# Designing a nanobody against a DUF3846 domain-containing protein

The target is a DUF3846 domain-containing protein from Priestia aryabhattai.

Target sequence: MLKVIIVEPNEMPYVREIGDGLYCMRKIVGGYIECVNLGIGLTLVCNEEGKLNGLPPNRIVGGDVIAGTFFLTKREANTGDFVDLSELEIEMLMNDFCEFVIGR

Starting nanobody, numbered sequentially rather than by an antibody scheme: EVQLVESGGGLVQTGGSLRLSCTASGSISSFDHIGWYRQVPGTQYELVAGINRNDRIAYEDSVKGRFTISRDNAKNTLYLQMNSLKPEDTGMYYCAGLNLAYATDSWGQGTQVTVSS

The two are predicted to dock like this:
């Protein structure tokens, strides 16, 4: 199980535990995954073809529009394995993405 | 690119205090969040305290009540007041900030904190 932050279009972010296999990740984003490194060990996982598949625009991150549901996770620097966000990281990130959404 | 420079580390006895400073070369308020990380050699970085652009603050449980993070946007400086220091607080302390719009981070070079028993 992997603790992540889910961000849906036009919704407030929320925390969820998900299966840590690619199948579970693809179900969340609705297709093949793309990983975007955000810095400080943080990774954004989104649909690789979200714009091509007409998924709704969600947020602007890294100078690009992310289409569809994405989630935030952490990757271990040496192995690249997905790892849990710490409770402190979750608290900080929830506040960050809450500020960018209609309804915040 | 915003540069971060830490200062204020040193050697202090158990129960002592230190104040760390982190000065940014640009606008410190441009970070979506900025915080203090610490590392003992051979371990992963640990976020100790963070503050976001709306002044929401969070602390790691082991430092709550002892450490206080603050930010002075006019001086582009982040502070960490560390009181009641313990040997377990020994480590290299880094100031680091995240900008989500550009998917970039900025790290200082670190300042050593050593707490003797």
């Amino acid at each position: 199980m992997l603790k992540v932050i889910i961000v849906e279009p036009n919704e407030m972010p929320y925390v969820r535990e998900i299966g840590d296999g690619l199948y579970c990740m693809r179900k969340i984003v609705g297709g093949y995954i793309e990983c975007v490194n955000l810095g400080i060990g943080l990774t954004l996982v989104c649909n690789e073809e979200g714009k091509l598949n007409g998924l709704p625009p969600n947020r602007i991150v890294g100078g690009d529009v992310i289409a569809g549901t994405f989630f935030l996770t952490k990757r271990e620097a040496n192995t690249g394995d997905f790892v849990d966000l710490s409770e402190l990281e979750i608290e900080m990130l929830m506040n960050d993405f809450c500020e960018f959404v209609i309804g915040r | 690119e915003v540069q971060l420079v830490e200062s204020g580390g040193g050697l202090v006895q158990t129960g002592g205090s230190l104040r760390l400073s982190c000065t940014a070369s640009g606008s410190i308020s441009s970070f979506d969040h900025i915080g203090w990380y610490r590392q003992v050699p051979g371990t992963q970085y640990e976020l100790v305290a963070g503050i976001n652009r709306n002044d929401r603050i969070a602390y790691e449980d082991s430092v709550k009540g002892r450490f206080t993070i603050s930010r002075d946007n006019a001086k582009n400086t982040l502070y960490l007041q560390m009181n009641s220091l313990k040997p377990e607080d020994t480590g290299m302390y880094y100031c680091a900030g995240l900008n989500l719009a550009y998917a970039t981070d900025s790290w200082g070079q670190g300042t050593q904190v050593t707490v003797s028993s």

All structures and binding changes described here are computer predictions, not laboratory measurements.

## 1. Binder position 53

What does p.Arg53Asn do to the binder's affinity for the target? Nothing meaningful; predicted affinity holds steady. Arg53, in CDR2, makes no consistent contact with the target, and neither does asparagine. Removing its length and positive charge apparently costs little, and the starting design remains the baseline.

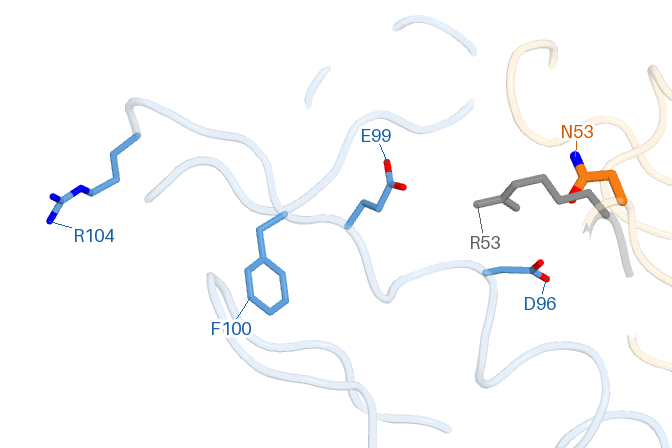
The p.Arg53Asn site near the target's Asp96, Glu99, Phe100 and Arg104, with the old side chain in gray, the new one in orange and target residues in blue. Only one of the repeated predictions is pictured each time, with dashes for its possible hydrogen bonds; the text follows the consensus of the predictions, so the two can differ.

## 2. Binder positions 53 and 98

How would you characterise the impact of p.Arg53Asn + p.Leu98Phe on the bound state? The modelled bound state is destabilised. Leu98, in CDR3, rests against the target's Ile40 in the baseline, whereas the variant has no reliably predicted binding position. Because p.Arg53Asn is neutral alone, phenylalanine is the likely cause: its rigid ring may not fit where leucine does. The baseline stays.

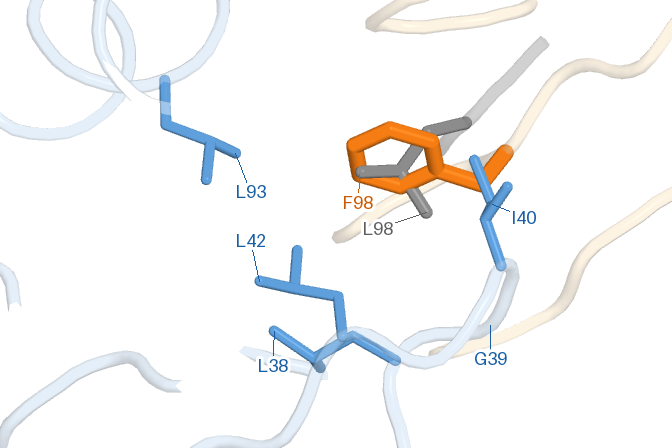
The p.Leu98Phe site with the target's Leu38, Gly39, Ile40, Leu42 and Leu93.

## 3. Binder positions 32 and 53

Would the p.Asp32Trp + p.Arg53Trp variant be a stronger or a weaker candidate for binding the target? Much weaker, the prediction suggests. In the baseline, Asp32 of CDR1 only grazes the target's Asp96 and Phe100, and Arg53 has no stable partner. With both tryptophans, the placement of the binder becomes uncertain. Their bulk may crowd this edge of the interface, though neither can be blamed individually. Both are dropped.

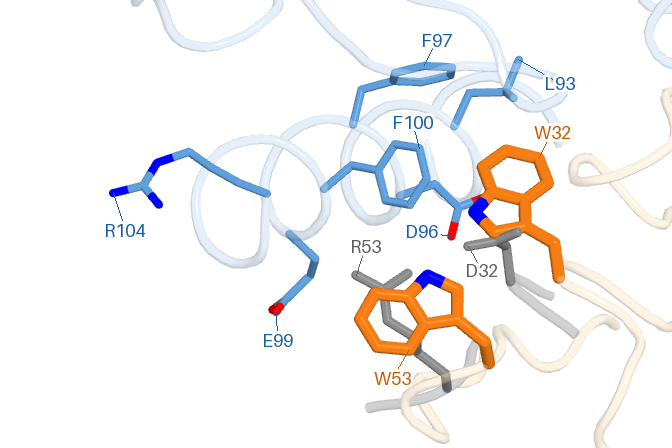
The p.Asp32Trp + p.Arg53Trp sites with the target's Leu93, Asp96, Phe97, Glu99, Phe100 and Arg104.

## 4. Binder positions 32 and 102

Should I expect p.Asp32Asn + p.Tyr102Thr to leave binding to the target intact, or change it? Expect a change for the better. Asn32 still only brushes the target's Asp96, and Thr102 in CDR3, like the tyrosine before it, just reaches the target's Gly62. Elsewhere, the binder's Ala58 gains contact with the target's Leu88, and the binder's Leu100 settles against the target's Leu38 as Ala103 withdraws from it.

Asparagine keeps the shape of aspartate without its negative charge, which plausibly eases repulsion from Asp96. The threonine may contribute too, and the pair enters the baseline together.

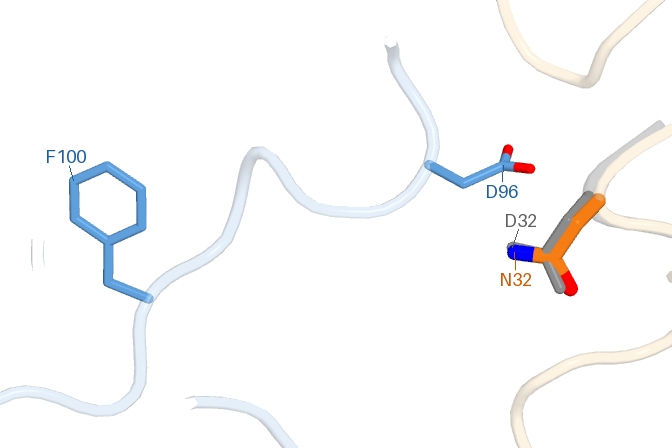
The p.Asp32Asn site with the target's Asp96 and Phe100.

## 5. Binder positions 32 and 98

Were the binder to carry p.Asn32Asp + p.Leu98Ala, how would it fare against the target relative to the baseline? Worse, by prediction. The baseline's Leu98 lies against the target's Leu38 and Ile40, but alanine reaches only Ile40. Meanwhile, Asp32 returns a negative charge to the fringe of the target's Asp96. Lost hydrophobic contact, renewed repulsion or both could explain the decline, and neither substitution is kept.

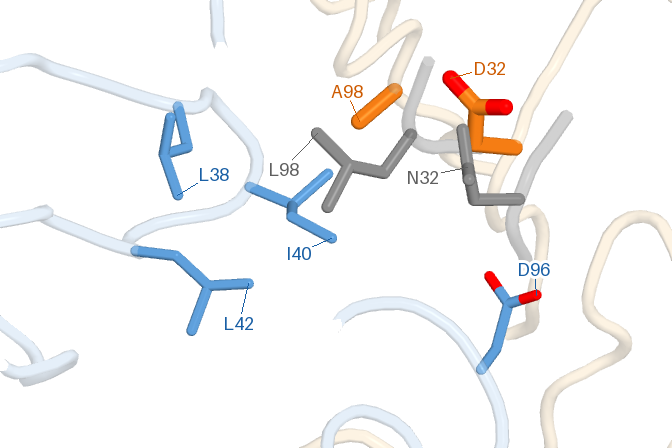
The p.Asn32Asp + p.Leu98Ala sites with the target's Leu38, Ile40, Leu42 and Asp96.

## 6. Binder position 53

Could I trouble you to assess whether p.Arg53Ser makes this a better or a worse binder? Neither; it is predicted to stay comparable. Serine, like arginine, finds no lasting partner on the target, and the binder's Leu100 slips off the target's Leu38 without evident cost. Position 53 seems to tolerate small polar residues in these designs. The baseline keeps arginine.

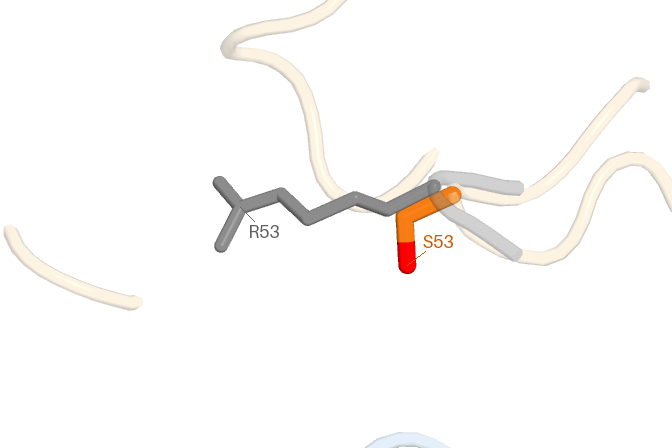
The p.His33-independent substitution p.Arg53Ser, with no target residue close enough to be drawn.

## 7. Binder position 33

What does p.His33Met do to the binder's affinity for the target? It raises the predicted affinity. His33, in CDR1, sits against Met92 and Leu93 on the target's helix and hydrogen-bonds to Asp96. Methionine gives up that bond, keeps the packing and also reaches the target's Ile40. A flexible, nonpolar chain probably suits this greasy surface better than a polar ring.

The neighbours adjust as well. The binder's Asn32 takes over the hydrogen bond to Asp96, and its Asn52 forms one to the backbone of Met92. The variant improves despite losing the bond from the binder's Gln44 to the target's Glu76 and the contact of Ala58 with the target's Leu88. Met33 joins the baseline.

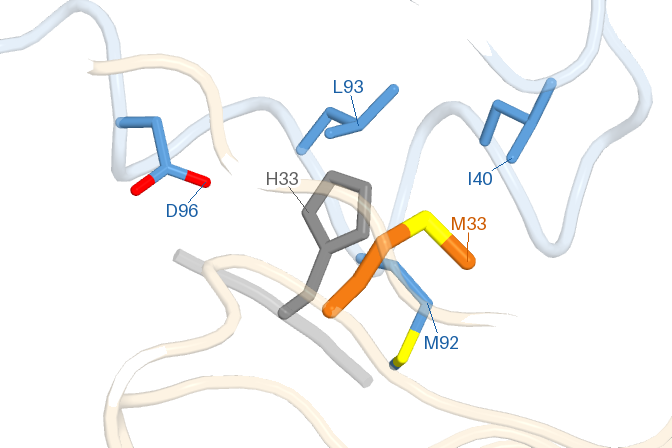
The p.His33Met site with the target's Ile40, Met92, Leu93 and Asp96.

## 8. Binder positions 58 and 103

How would you characterise the impact of p.Ala58Phe + p.Ala103Tyr on the bound state? The predicted complex is greatly destabilised. In CDR2, Ala58 meets the target's Glu91, and phenylalanine adds Leu88 and Met92. In CDR3, Ala103 meets the target's Leu38, and tyrosine adds Val36, Val61 and Gly62, with a hydrogen bond to the Val61 backbone.

However, the binder's Asn52 loses its bond to the Met92 backbone, and its Ala101 loses a backbone bond to the target's Gly63. One or both rings may be pushing the binder out of its close fit, so more contact need not mean a better design. The baseline keeps both alanines.

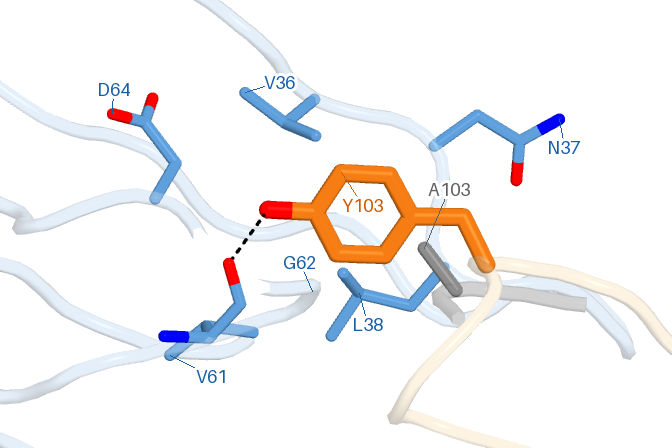
The p.Ala103Tyr site with the target's Val36, Asn37, Leu38, Val61, Gly62 and Asp64.

## 9. Binder positions 58 and 97

Would the p.Ala58Val + p.Gly97Ala variant be a stronger or a weaker candidate for binding the target? Neither; the prediction is about equivalent. Valine extends the reach of position 58 from the target's Glu91 to Leu88 and Met92, and the binder's Gln44 regains its bond to the target's Glu76. Ala97 in CDR3 only skims the target's Ile40, as glycine does. These modest enlargements seem to be accommodated without net benefit, and the baseline is unchanged.

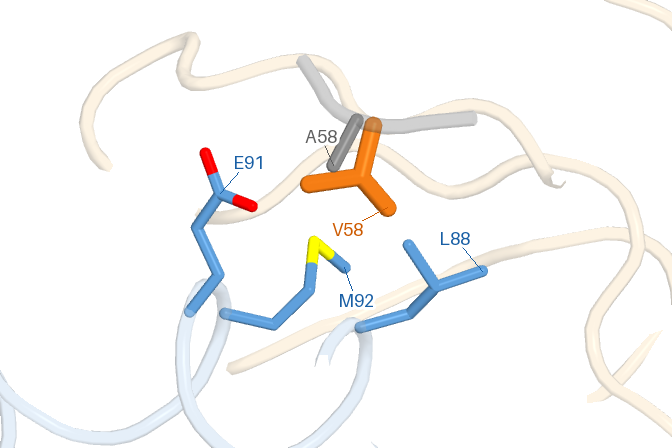
The p.Ala58Val site with the target's Leu88, Glu91 and Met92.

## 10. Binder positions 50 and 103

Should I expect p.Gly50Leu + p.Ala103Thr to leave binding to the target intact, or change it? Expect a large change for the worse. Gly50, in CDR2, hardly reaches the target's Met92, whereas leucine presses against it. Thr103 keeps alanine's contact with the target's Leu38, and the binder's Ala58 loses the target's Glu91.

Leucine may take up room that Met92 needs, or the branched, polar threonine may sit poorly beside Leu38. The contacts do not settle which, and both substitutions are set aside.

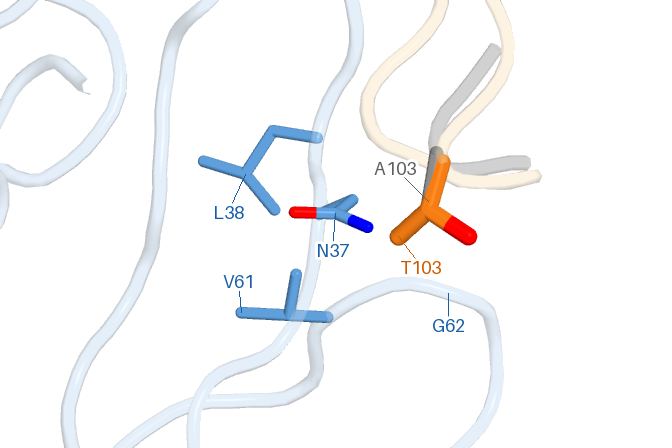
The p.Ala103Thr site with the target's Asn37, Leu38, Val61 and Gly62.

## 11. Binder positions 32 and 59

Were the binder to carry p.Asn32Arg + p.Tyr59Phe, how would it fare against the target relative to the baseline? It is predicted to fare far worse. Arginine replaces the hydrogen bond from Asn32 to the target's Asp96 with a salt bridge. Phe59 in CDR2 lacks the tyrosine hydroxyl but makes the same glancing contact with the target's Leu88.

The contacts do not explain so large a drop. Arginine may be too long for the site, or the missing hydroxyl may matter within the nanobody. A new salt bridge evidently guarantees nothing, and the baseline stands.

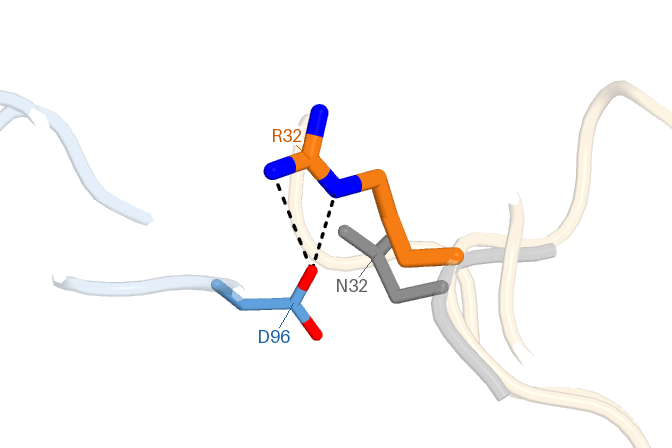
The p.Asn32Arg site with the target's Asp96.

## 12. Binder position 52

Could I trouble you to assess whether p.Asn52Thr makes this a better or a worse binder? A much worse one, according to the prediction. Asn52, in CDR2, both rests on the target's Met92 and hydrogen-bonds to its backbone. Threonine keeps the packing but loses the bond, probably because its hydroxyl cannot reach as far as the asparagine amide. Regained contacts from the binder's Gln44 and Ala58 to the target's Glu76 and Leu88, respectively, do not compensate. Asn52 stays.

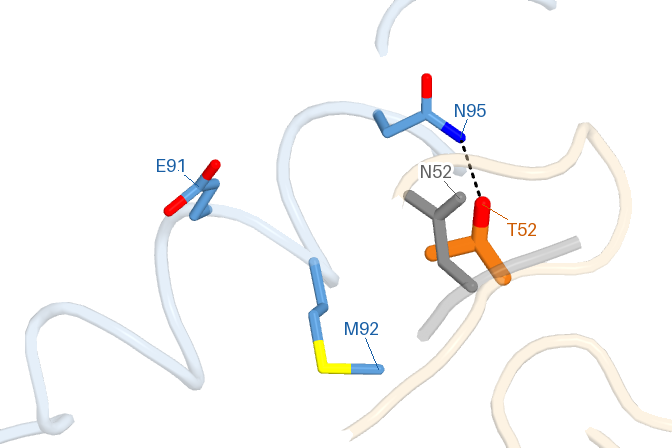
The p.Asn52Thr site with the target's Glu91, Met92 and Asn95.

## 13. Binder position 100

What does p.Leu100Phe do to the binder's affinity for the target? It sharply lowers the predicted affinity. Leu100, in CDR3, nestles among the target's Leu38, Asp96 and Phe97, while its backbone hydrogen-bonds to Gly62. Phenylalanine keeps all of this and also reaches the target's Leu42 and Leu93.

Some contacts appear elsewhere, including a backbone bond from the binder's Ala101 to Gly62, but its Met33 loses the target's Ile40 and its Ala103 loses Leu38. The pocket appears to be sized for leucine, with the larger ring unsettling its surroundings. The baseline retains Leu100.

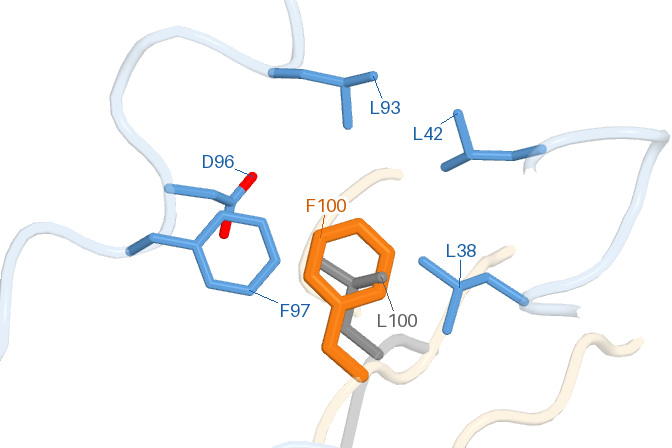
The p.Leu100Phe site with the target's Leu38, Leu42, Leu93, Asp96 and Phe97.

## 14. Binder positions 32 and 33

How would you characterise the impact of p.Asn32Asp + p.Met33Tyr on the bound state? The computed bound state is strongly destabilised. Aspartate trades the hydrogen bond to the target's Asp96 for a close encounter between negative charges. Tyrosine keeps methionine's contacts with the target's Ile40 and Met92 but loses Leu93. Repulsion and a stiff, polar ring could each be harmful, and an added backbone bond from the binder's Ala101 to the target's Gly62 does not offset the loss. Neither substitution is carried forward.

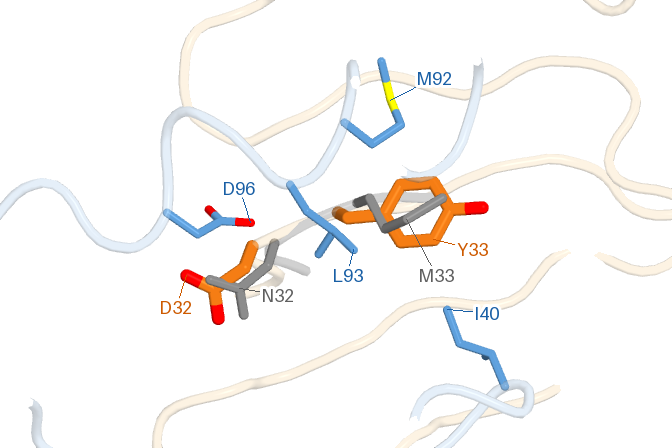
The p.Asn32Asp + p.Met33Tyr sites with the target's Ile40, Met92, Leu93 and Asp96.

## 15. Binder position 58

Would the p.Ala58Gly variant be a stronger or a weaker candidate for binding the target? Stronger, the prediction suggests. Alanine lies against the target's Glu91, whereas glycine only brushes Leu88, Glu91 and Met92. The binder's Met33 also loses contact with the target's Ile40 and Leu93, so the contacts do not account for the gain. Removing the methyl group may give the target's helix more room or let the binder's backbone relax. Gly58 enters the baseline.

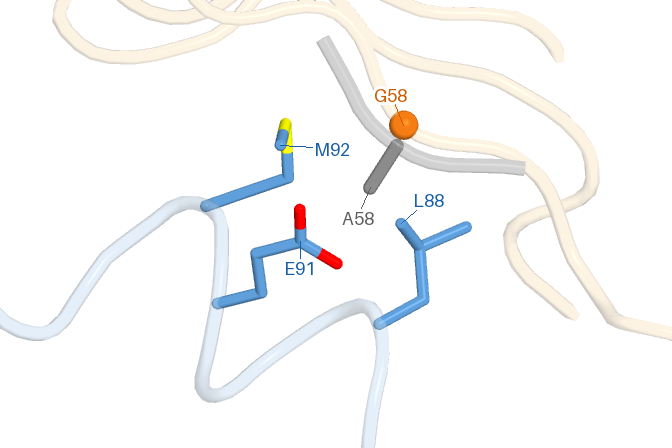
The p.Ala58Gly site with the target's Leu88, Glu91 and Met92.

## 16. Binder position 59

Should I expect p.Tyr59Leu to leave binding to the target intact, or change it? Expect it to remain intact. Tyrosine and leucine are both only marginally in touch with the target's Leu88, so neither the ring nor the hydroxyl seems necessary here. This hints that arginine is the greater problem in variant 11, although the baseline differs. Tyr59 is retained.

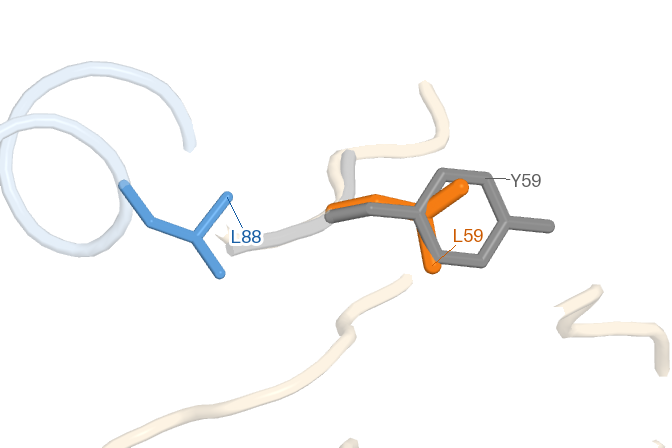
The p.Tyr59Leu site with the target's Leu88.

## The best design

The best design is variant 15, which carries p.Asp32Asn + p.His33Met + p.Ala58Gly + p.Tyr102Thr. It is predicted to bind far better than the starting nanobody, and its interface is modelled with confidence.

Final sequence: EVQLVESGGGLVQTGGSLRLSCTASGSISSFNMIGWYRQVPGTQYELVAGINRNDRIGYEDSVKGRFTISRDNAKNTLYLQMNSLKPEDTGMYYCAGLNLATATDSWGQGTQVTVSS

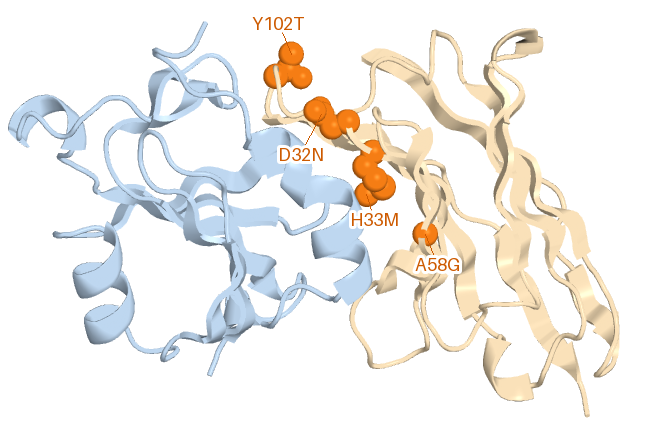
The whole final complex, with the target in pale blue, the binder in pale orange and the side chains that differ from the start as orange spheres.

## What this target wants from a binder

The predictions favor a close hydrophobic fit around the target's Leu38, Gly39 and Ile40. The binder's Leu98, Ala103, Asp105 and framework Tyr37 and Trp107 cover this patch, with Asp105 hydrogen-bonding to the Ile40 backbone. Leu100 fits between the target's Leu38 and Phe97, and the backbones of Leu100 and Ala101 bond to the target's Gly62 and Gly63. Leucine is preferred to phenylalanine at both 98 and 100.

Along the target's helix, the favored binder residues are a neutral Asn32 bonding to Asp96, a flexible, nonpolar Met33 against Met92, an Asn52 long enough to reach the Met92 backbone, and glycine at 58. In the final model, the binder's Arg53 and Arg56 form salt bridges with the target's Asp96 and Glu91, though Arg53 is replaceable in earlier baselines. Framework residues Gln44, Tyr45 and Leu47 extend the interface to the target's Lys74, Glu76, Val83, Leu88 and Glu89. Position 59 accepts leucine, and the benefit of Thr102 cannot be separated from that of Asn32.

The predictions argue against a negative charge at binder position 32, and against adding bulk simply to gain contact. Every variant that brings an aromatic ring to a previously non-aromatic position fares worse, as does the one enlarging Gly50 and Ala103, although most of these evidence points involve paired substitutions. The favored binder keeps its side chains compact and its hydrogen bonds to the target's backbone in place.